Designing a minibinder for a YbgC/FadM family thioesterase

A phenylalanine on a loop, just past the end of a strand, marks the binding site on this YbgC/FadM family acyl-CoA thioesterase from Burkholderiales.

Target sequence: MQNSALSNINVSSTPGHFSIVLRVYNQDIDAGRMVYVGNYMNFMERARTEWFHHLGLNQRFVERHYRAFFVARDLHLDCFSPAYLDDVLKVSIRVKSLGRTKMVWAHTIERDGILASADLTAVWVDLKSLKPVAMPPEVREKFQAEFERRVLPEAALQATV

Starting 88-residue binder: SIVIRAPIYYEPGGEPMVAPSAITLEAARRALDAYGVEPTPEEIEEIEEIIRRIREAAARGDEEAPAEIRRLTREFMRLLGRIVRAHQ

Predicted complex (target, then binder):
């Protein structure tokens, strides 16, 4: 069953690349008529939320079912250009690396070019202890599938013209 | 921890800016890597040329430099977008 949030999610032609499209609203800008850096992080967080719902890993479900969840440990953000009121932005996420207890997710924000990019290190933690623990196999498999869609097989890499 | 490179800020009475020193080949590579893109030597030359022009405008520091830097920064972000599309 599809809900309204899912209707604007898959605009990318690149495998393993989840995206949403959003418009910059008046609430997203300061008095200077542009998006400031804090809101880029908010746009990326909205995209992550939609991505988790798409994967069936929304936070309410994972906390109840697994008694664990992802915690953001590190975020490295590069900003190249401001965004302005009424801009239409494509916010994209992919799995950049995948370990036993942690991952790195690469985010980008685009308009007519790349406005910003960020790497977020996420750690799977136990709800009670707040210590890193191994992801359940079924959780890891969902992100492994996303990772494999973006990483070309060795034969394909060597055969590329 | 949170690391922010190339913060966006206002100059008094002026248009918003990205710090020119933070527009670098390394930042470009990180952005392209987010799409799994390794730029070609020719693409690297294009990126470095825009960065050089930004550095030159910043070094002059004349009345026209802020507008020129903002224009070149727009060109930089558009070039990165074009490079990504060229590799898809």
């Amino acid at each position: 069953m599809q809900n309204s949030a899912l209707s604007n999610i898959n605009v990318s032609s690149t495998p393993g690349h989840f995206s949403i499209v959003l418009r910059v609203y008046n609430q997203d800008i300061d008095a200077g008529r542009m998006v400031y850096v804090g809101n880029y992080m908010n746009f990326m967080e909205r995209a992550r939320t939609e991505w988790f719902h798409h994967l069936g890993l929304n936070q309410r479900f994972v906390e109840r079912h697994y008694r664990a969840f992802f915690v953001a440990r590190d975020l490295h953000l590069d900003c190249f250009s401001p965004a302005y009121l009424d801009d239409v932005l494509k916010v994209s996420i992919r799995v950049k690396s995948l370990g036993r207890t942690k991952m790195v997710w690469a985010h980008t924000i685009e308009r007519d070019g790349i406005l910003a990019s960020a790497d977020l290190t996420a750690v799977w933690v136990d709800l009670k202890s707040l210590k890193p623990v191994a992801m359940p196999p079924e959780v890891r498999e969902k992100f492994q599938a996303e990772f494999e869609r973006r990483v070309l097989p060795e034969a394909a890499l060597q055969a590329t013209v | 921890s949170i690391v922010i490179r190339a913060p966006i800020y206002y100059e008094p009475g002026g248009e918003p800016m990205v710090a020119p020193s933070a527009i670098t080949l390394e930042a470009a590579r990180r952005a392209l890597d987010a799409y799994g893109v390794e730029p070609t030597p020719e693409e690297i030359e294009e990126i470095e040329e825009i960065i050089r022009r930004i550095r030159e405008a910043a070094a002059r520091g004349d009345e026209e430099a802020p507008a020129e830097i903002r224009r070149l920064t727009r060109e930089f972000m558009r070039l990165l977008g074009r490079i990504v599309r060229a590799h898809q």

That phenylalanine, target F80, lies against the binder's first and third helices, while the binder's first strand pairs with target R73 through C79. All structures and binding effects here are computed estimates, with no experiment behind them. Each step makes replacements in the parent, the best binder so far, and they carry forward only if the result scores above it.

1. What does V3→L/R78→H/G81→D/Q88→S do? It scores below the parent. In the binder's strand, L3 loses the backbone hydrogen bonds to target L75 and L77. In the third helix, H78 gives up a salt bridge to target D112, and D81 brings a negative charge near target E110. Any of these could contribute.

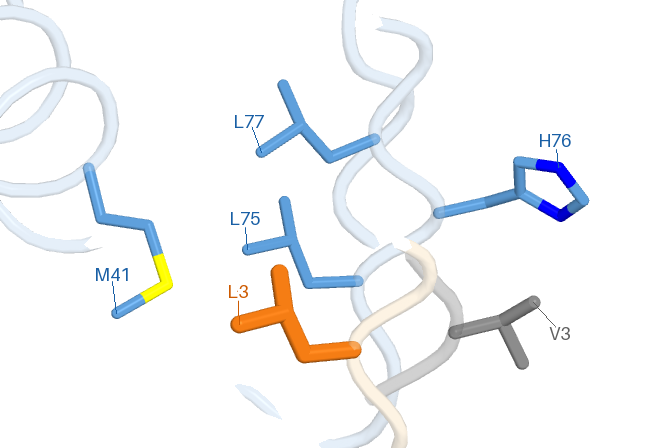
V3→L is shown beside target L75, H76 and L77, with the old side chain gray, the new one orange and target residues blue. Only one of the repeated predictions is pictured each time, with dashes for its possible hydrogen bonds; some don't hold up in repeat predictions, and the text doesn't count them.

2. How does A27→R/R30→Q fare in the first helix? The result falls far below the parent. Binder A27 had rested on target F80, and R30 had paired with target D78. The variant cannot be placed reliably, so crowding and a lost charge pair are only possible explanations.

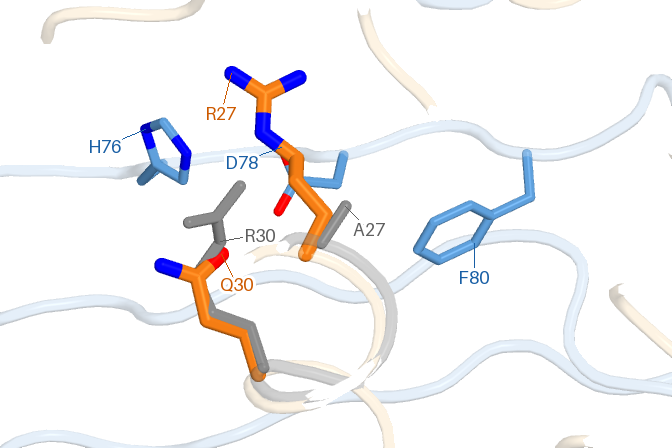
A27→R/R30→Q is shown with target H76, D78 and F80.

3. What follows from V3→A/Y35→Q/R78→K/L80→V? This design scores below the parent. Binder A3 keeps its backbone bond to target L75 but loses L77 and H76. In the first helix, Q35 still bonds to target T108 but lacks the tyrosine's contacts with E110 and I114, suggesting that the smaller side chains cover too little.

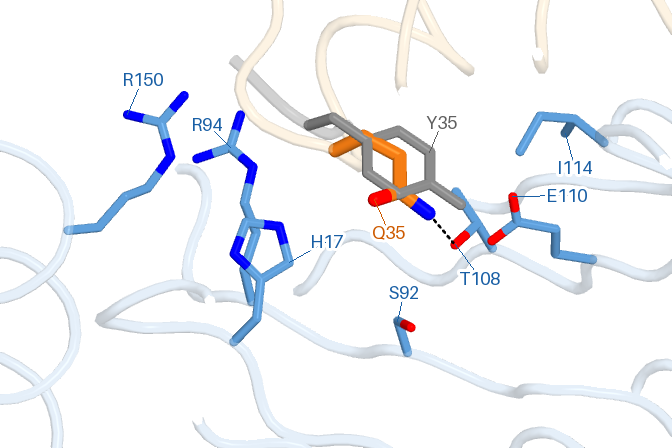
Y35→Q is shown with target H17, T108, E110 and I114.

4. What about V84→I/R85→A, late in the third helix? It comes in below the parent. The original residues only graze target I114 and D112, respectively, and the new complex is too uncertain for its contacts to explain the result.

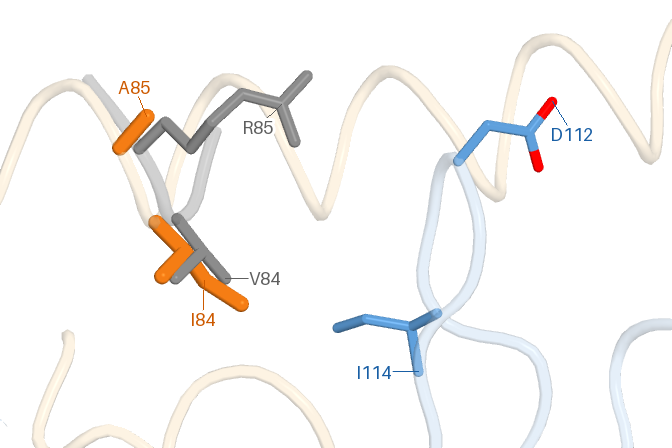
V84→I/R85→A appears beside target D112 and I114.

5. Where does R5→H/M77→S land? It scores above the parent and takes its place. Binder H5 trades a salt bridge with target D78 for a hydrogen bond and stays against H76, which binder R30 now also reaches. In the third helix, S77 loses methionine's packing on target S81 and L115 but adds a hydrogen bond to the I114 backbone. Compact polar groups may suit both spots.

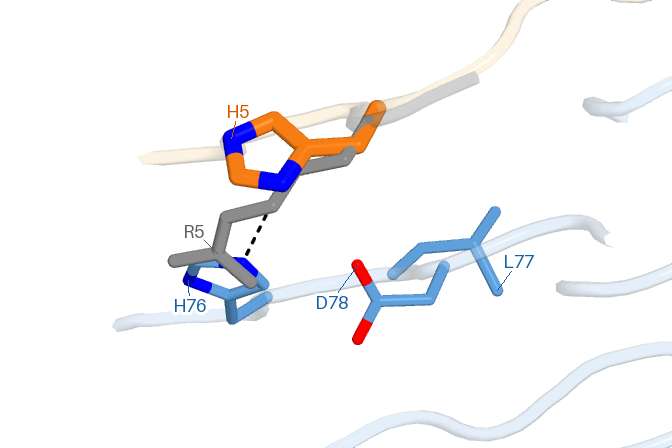
R5→H appears with target H76, L77 and D78.

6. How does S1→V/R74→I compare? The pair scores below the parent. Binder V1 adds a backbone bond to target L75 but has no hydroxyl to bond with D74. That loss may outweigh any relief from removing binder R74's positive charge near target R111.

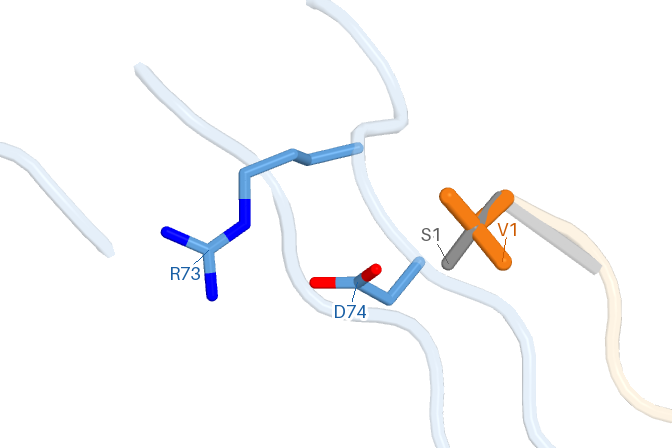
S1→V is drawn beside target R73 and D74.

7. What happens with I8→V/T73→F? The design scores above the parent, and both replacements carry forward. In the loop after the binder's strand, V8 stays on target M34 and touches P82 instead of Y40. Binder F73 only brushes target F80 and S81. The loop may fit better, though neither change is isolated.

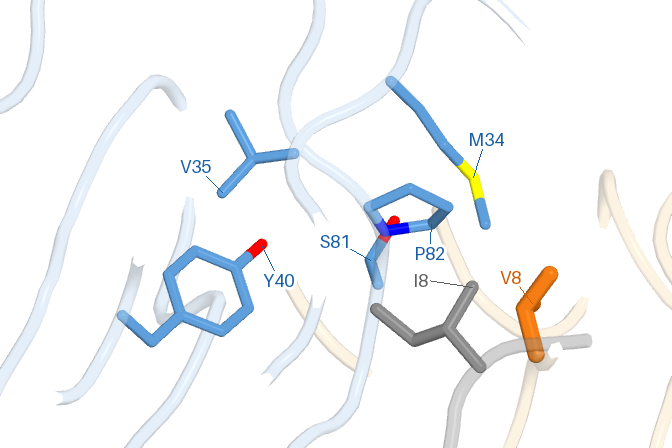
I8→V is drawn with target M34, Y40 and P82.

8. What comes of Y35→A/F73→Y/F76→Y/V84→A? It scores far below the parent. Binder A35 loses the tyrosine's hydrogen bonds to target T108 and E110, along with its packing on I114. Contacts at the other three positions change little, making the missing tyrosine the likeliest cause.

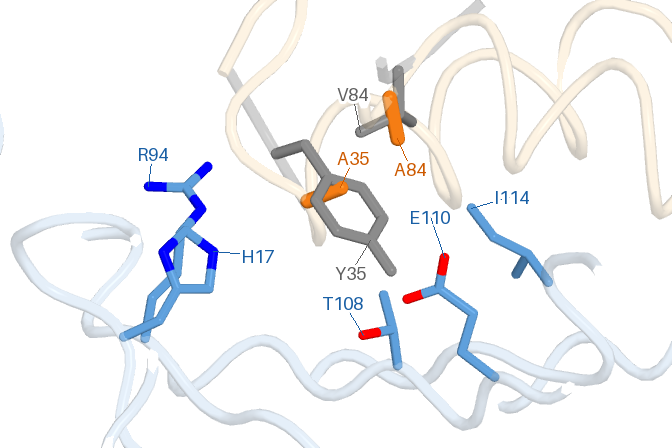
Y35→A/V84→A is shown with target T108, E110 and I114.

9. How does I4→A/R30→Y/A34→I/Y35→N turn out? The variant lands far below the parent. The replaced residues had engaged target L77, H76, D78, R94, T108 and E110. No dependable model of the complex emerges, perhaps because the strand and first helix are disturbed together.

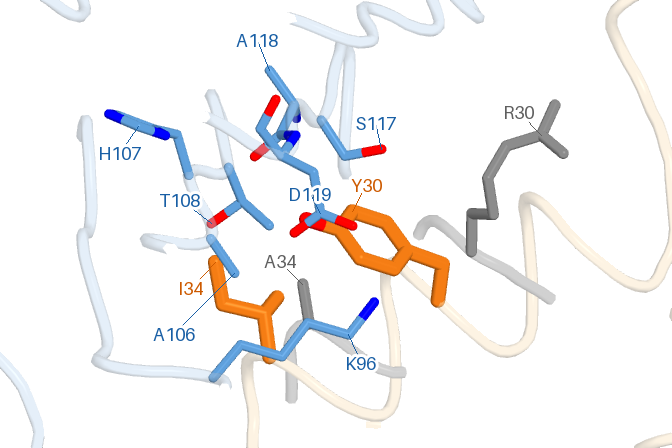
R30→Y/A34→I appears near target K96, T108, S117 and D119.

10. What is the effect of F73→L/L80→F in the third helix? It puts the design far below the parent. The binder's leucine at 80 had touched target F80 and I114, whereas phenylalanine keeps only I114. Binder S77 also loses its backbone bond to I114, and binder Y35 its packing there, so the ring may displace its neighbors.

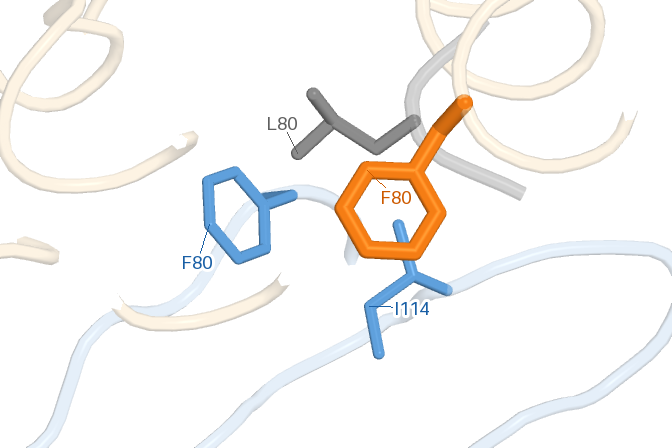
Binder L80→F is shown with target F80 and I114.

11. How does I2→V/A6→T/M17→R/A19→D fare? Scoring above the parent, it becomes the new one. In the binder's strand, V2 makes less contact with target L75, and T6 rests on target C79 as alanine did. Binder loop positions 17 and 19 have no lasting target contact before or after. The contacts leave this gain unexplained.

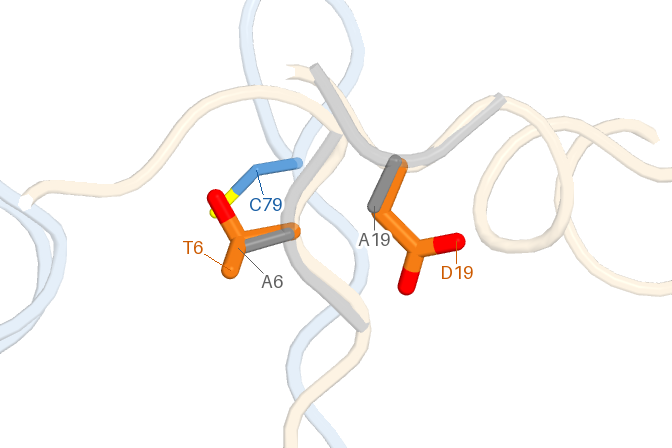
A6→T/A19→D is drawn with target C79.

12. What does A31→V/F76→R/R78→K/L80→Y bring? It scores below the parent. Binder V31 adds contacts with target I114 and S117, R76 stays on target F80, and K78 keeps the salt bridge to target D112. However, binder Y80 leaves I114, and binder P7 and I23 come off F80, which may outweigh the additions.

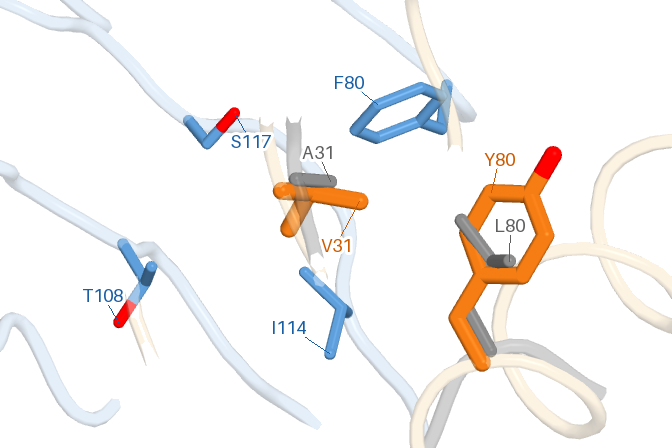
A31→V/L80→Y appears with target F80, I114 and S117.

13. Where does H5→R/S77→R stand? It falls far below the parent. Binder R5 regains its salt bridge to target D78. Binder R77 forms one with target D112, but sits near the positive R111 and loses both bonds to I114. Charge pairs seem a poor substitute for serine's close backbone fit.

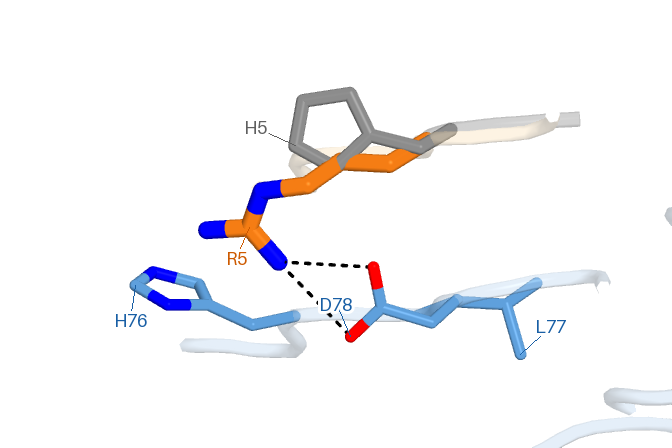
H5→R is shown beside target H76, L77 and D78.

14. What about Y35→W/G36→D/S77→V/L80→M? The combination scores far below the parent. Binder W35 packs broadly but loses the hydrogen bond to target T108, and V77 drops both bonds to target I114. Binder M80 keeps leucine's contacts. New salt bridges from binder D36 to target R94 and R150 apparently cannot offset the losses.

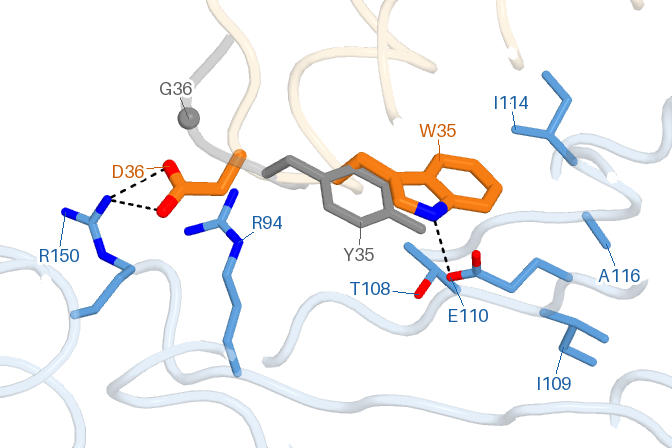
Y35→W/G36→D is drawn with target R94, T108, E110 and R150.

15. How does V3→L/E15→S/I69→L/S77→H compare? It scores far below the parent. Binder H77 keeps the backbone bond to target I114 and adds bonds to S81 and D112, but the binder shifts. Its L3 loses the pairing with target L75 and L77, as in step 1, and its S1 releases target R73 and D74. A loosened strand is a plausible cause, since binder positions 15 and 69 make no steady contact.

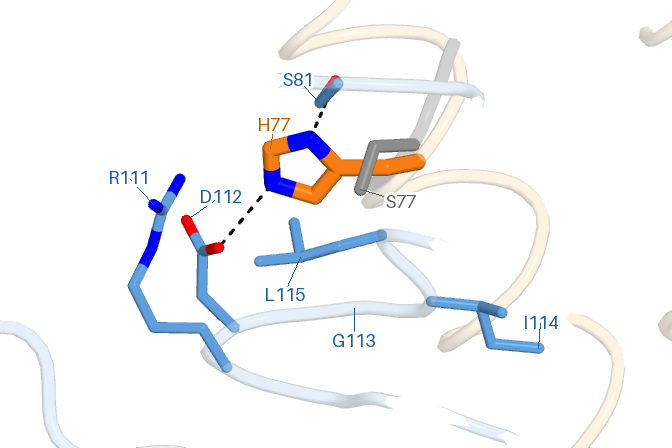
S77→H appears with target S81, D112, I114 and L115.

16. What results from V8→A/R74→K? The design drops far below the parent. Binder A8 loses target P82 and scarcely reaches M34, while K74 lacks the salt bridge that arginine makes to target D112 in this parent. Both side chains may simply be too short.

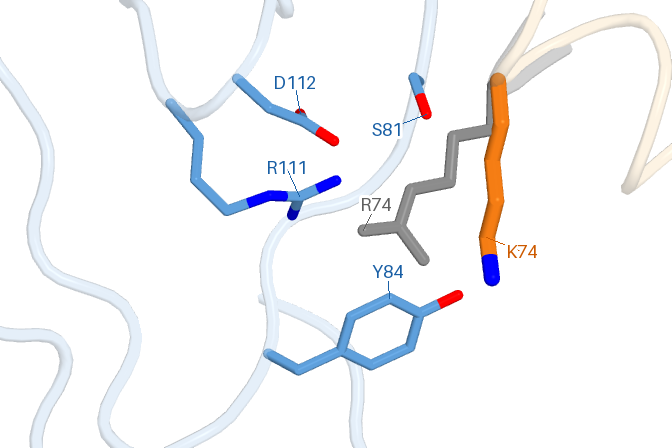
R74→K is shown with target S81, R111 and D112.

The best design comes from step 11 and carries I2→V/R5→H/A6→T/I8→V/M17→R/A19→D/T73→F/M77→S. It scores far above the starting binder, and its interface is modelled with confidence.

Final sequence: SVVIHTPVYYEPGGEPRVDPSAITLEAARRALDAYGVEPTPEEIEEIEEIIRRIREAAARGDEEAPAEIRRLFREFSRLLGRIVRAHQ

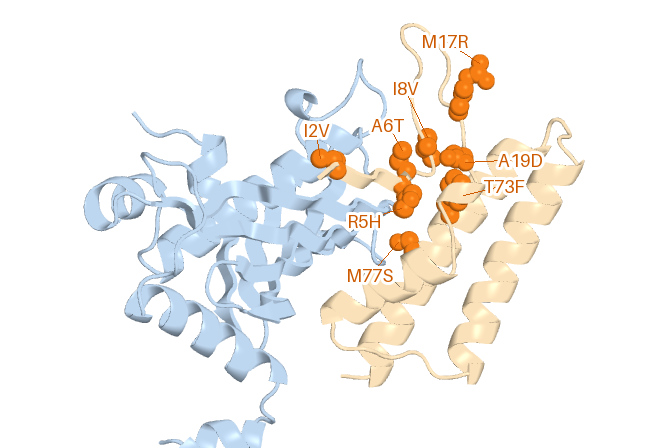
The whole final complex shows the target in pale blue and the binder in pale orange, with side chains that differ from the start as orange spheres.

Because every step combines replacements, preferences at single positions are inferences. The predictions favor a binder strand paired with target R73 through C79, with serine at 1 bonding to target D74, valine at 3 supporting the pairing, and histidine at 5 meeting target H76 and D78. Valine at binder position 8 suits target M34 and P82.

Around target F80, they favor small residues at binder positions 27 and 31, phenylalanine at 76, and a leucine at 80 that also reaches target I114. The preferred polar anchors are binder R30 for target D78, Y35 for target T108 and E110, S77 for the target's I114 backbone, and arginines at 74 and 78 for target D112.

The predictions argue against leucine or alanine at binder position 3, alanine at 8, replacing Y35, larger side chains at 77 and aromatic rings at 80. Extra salt bridges do not appear to compensate for losing the backbone bonds to target I114.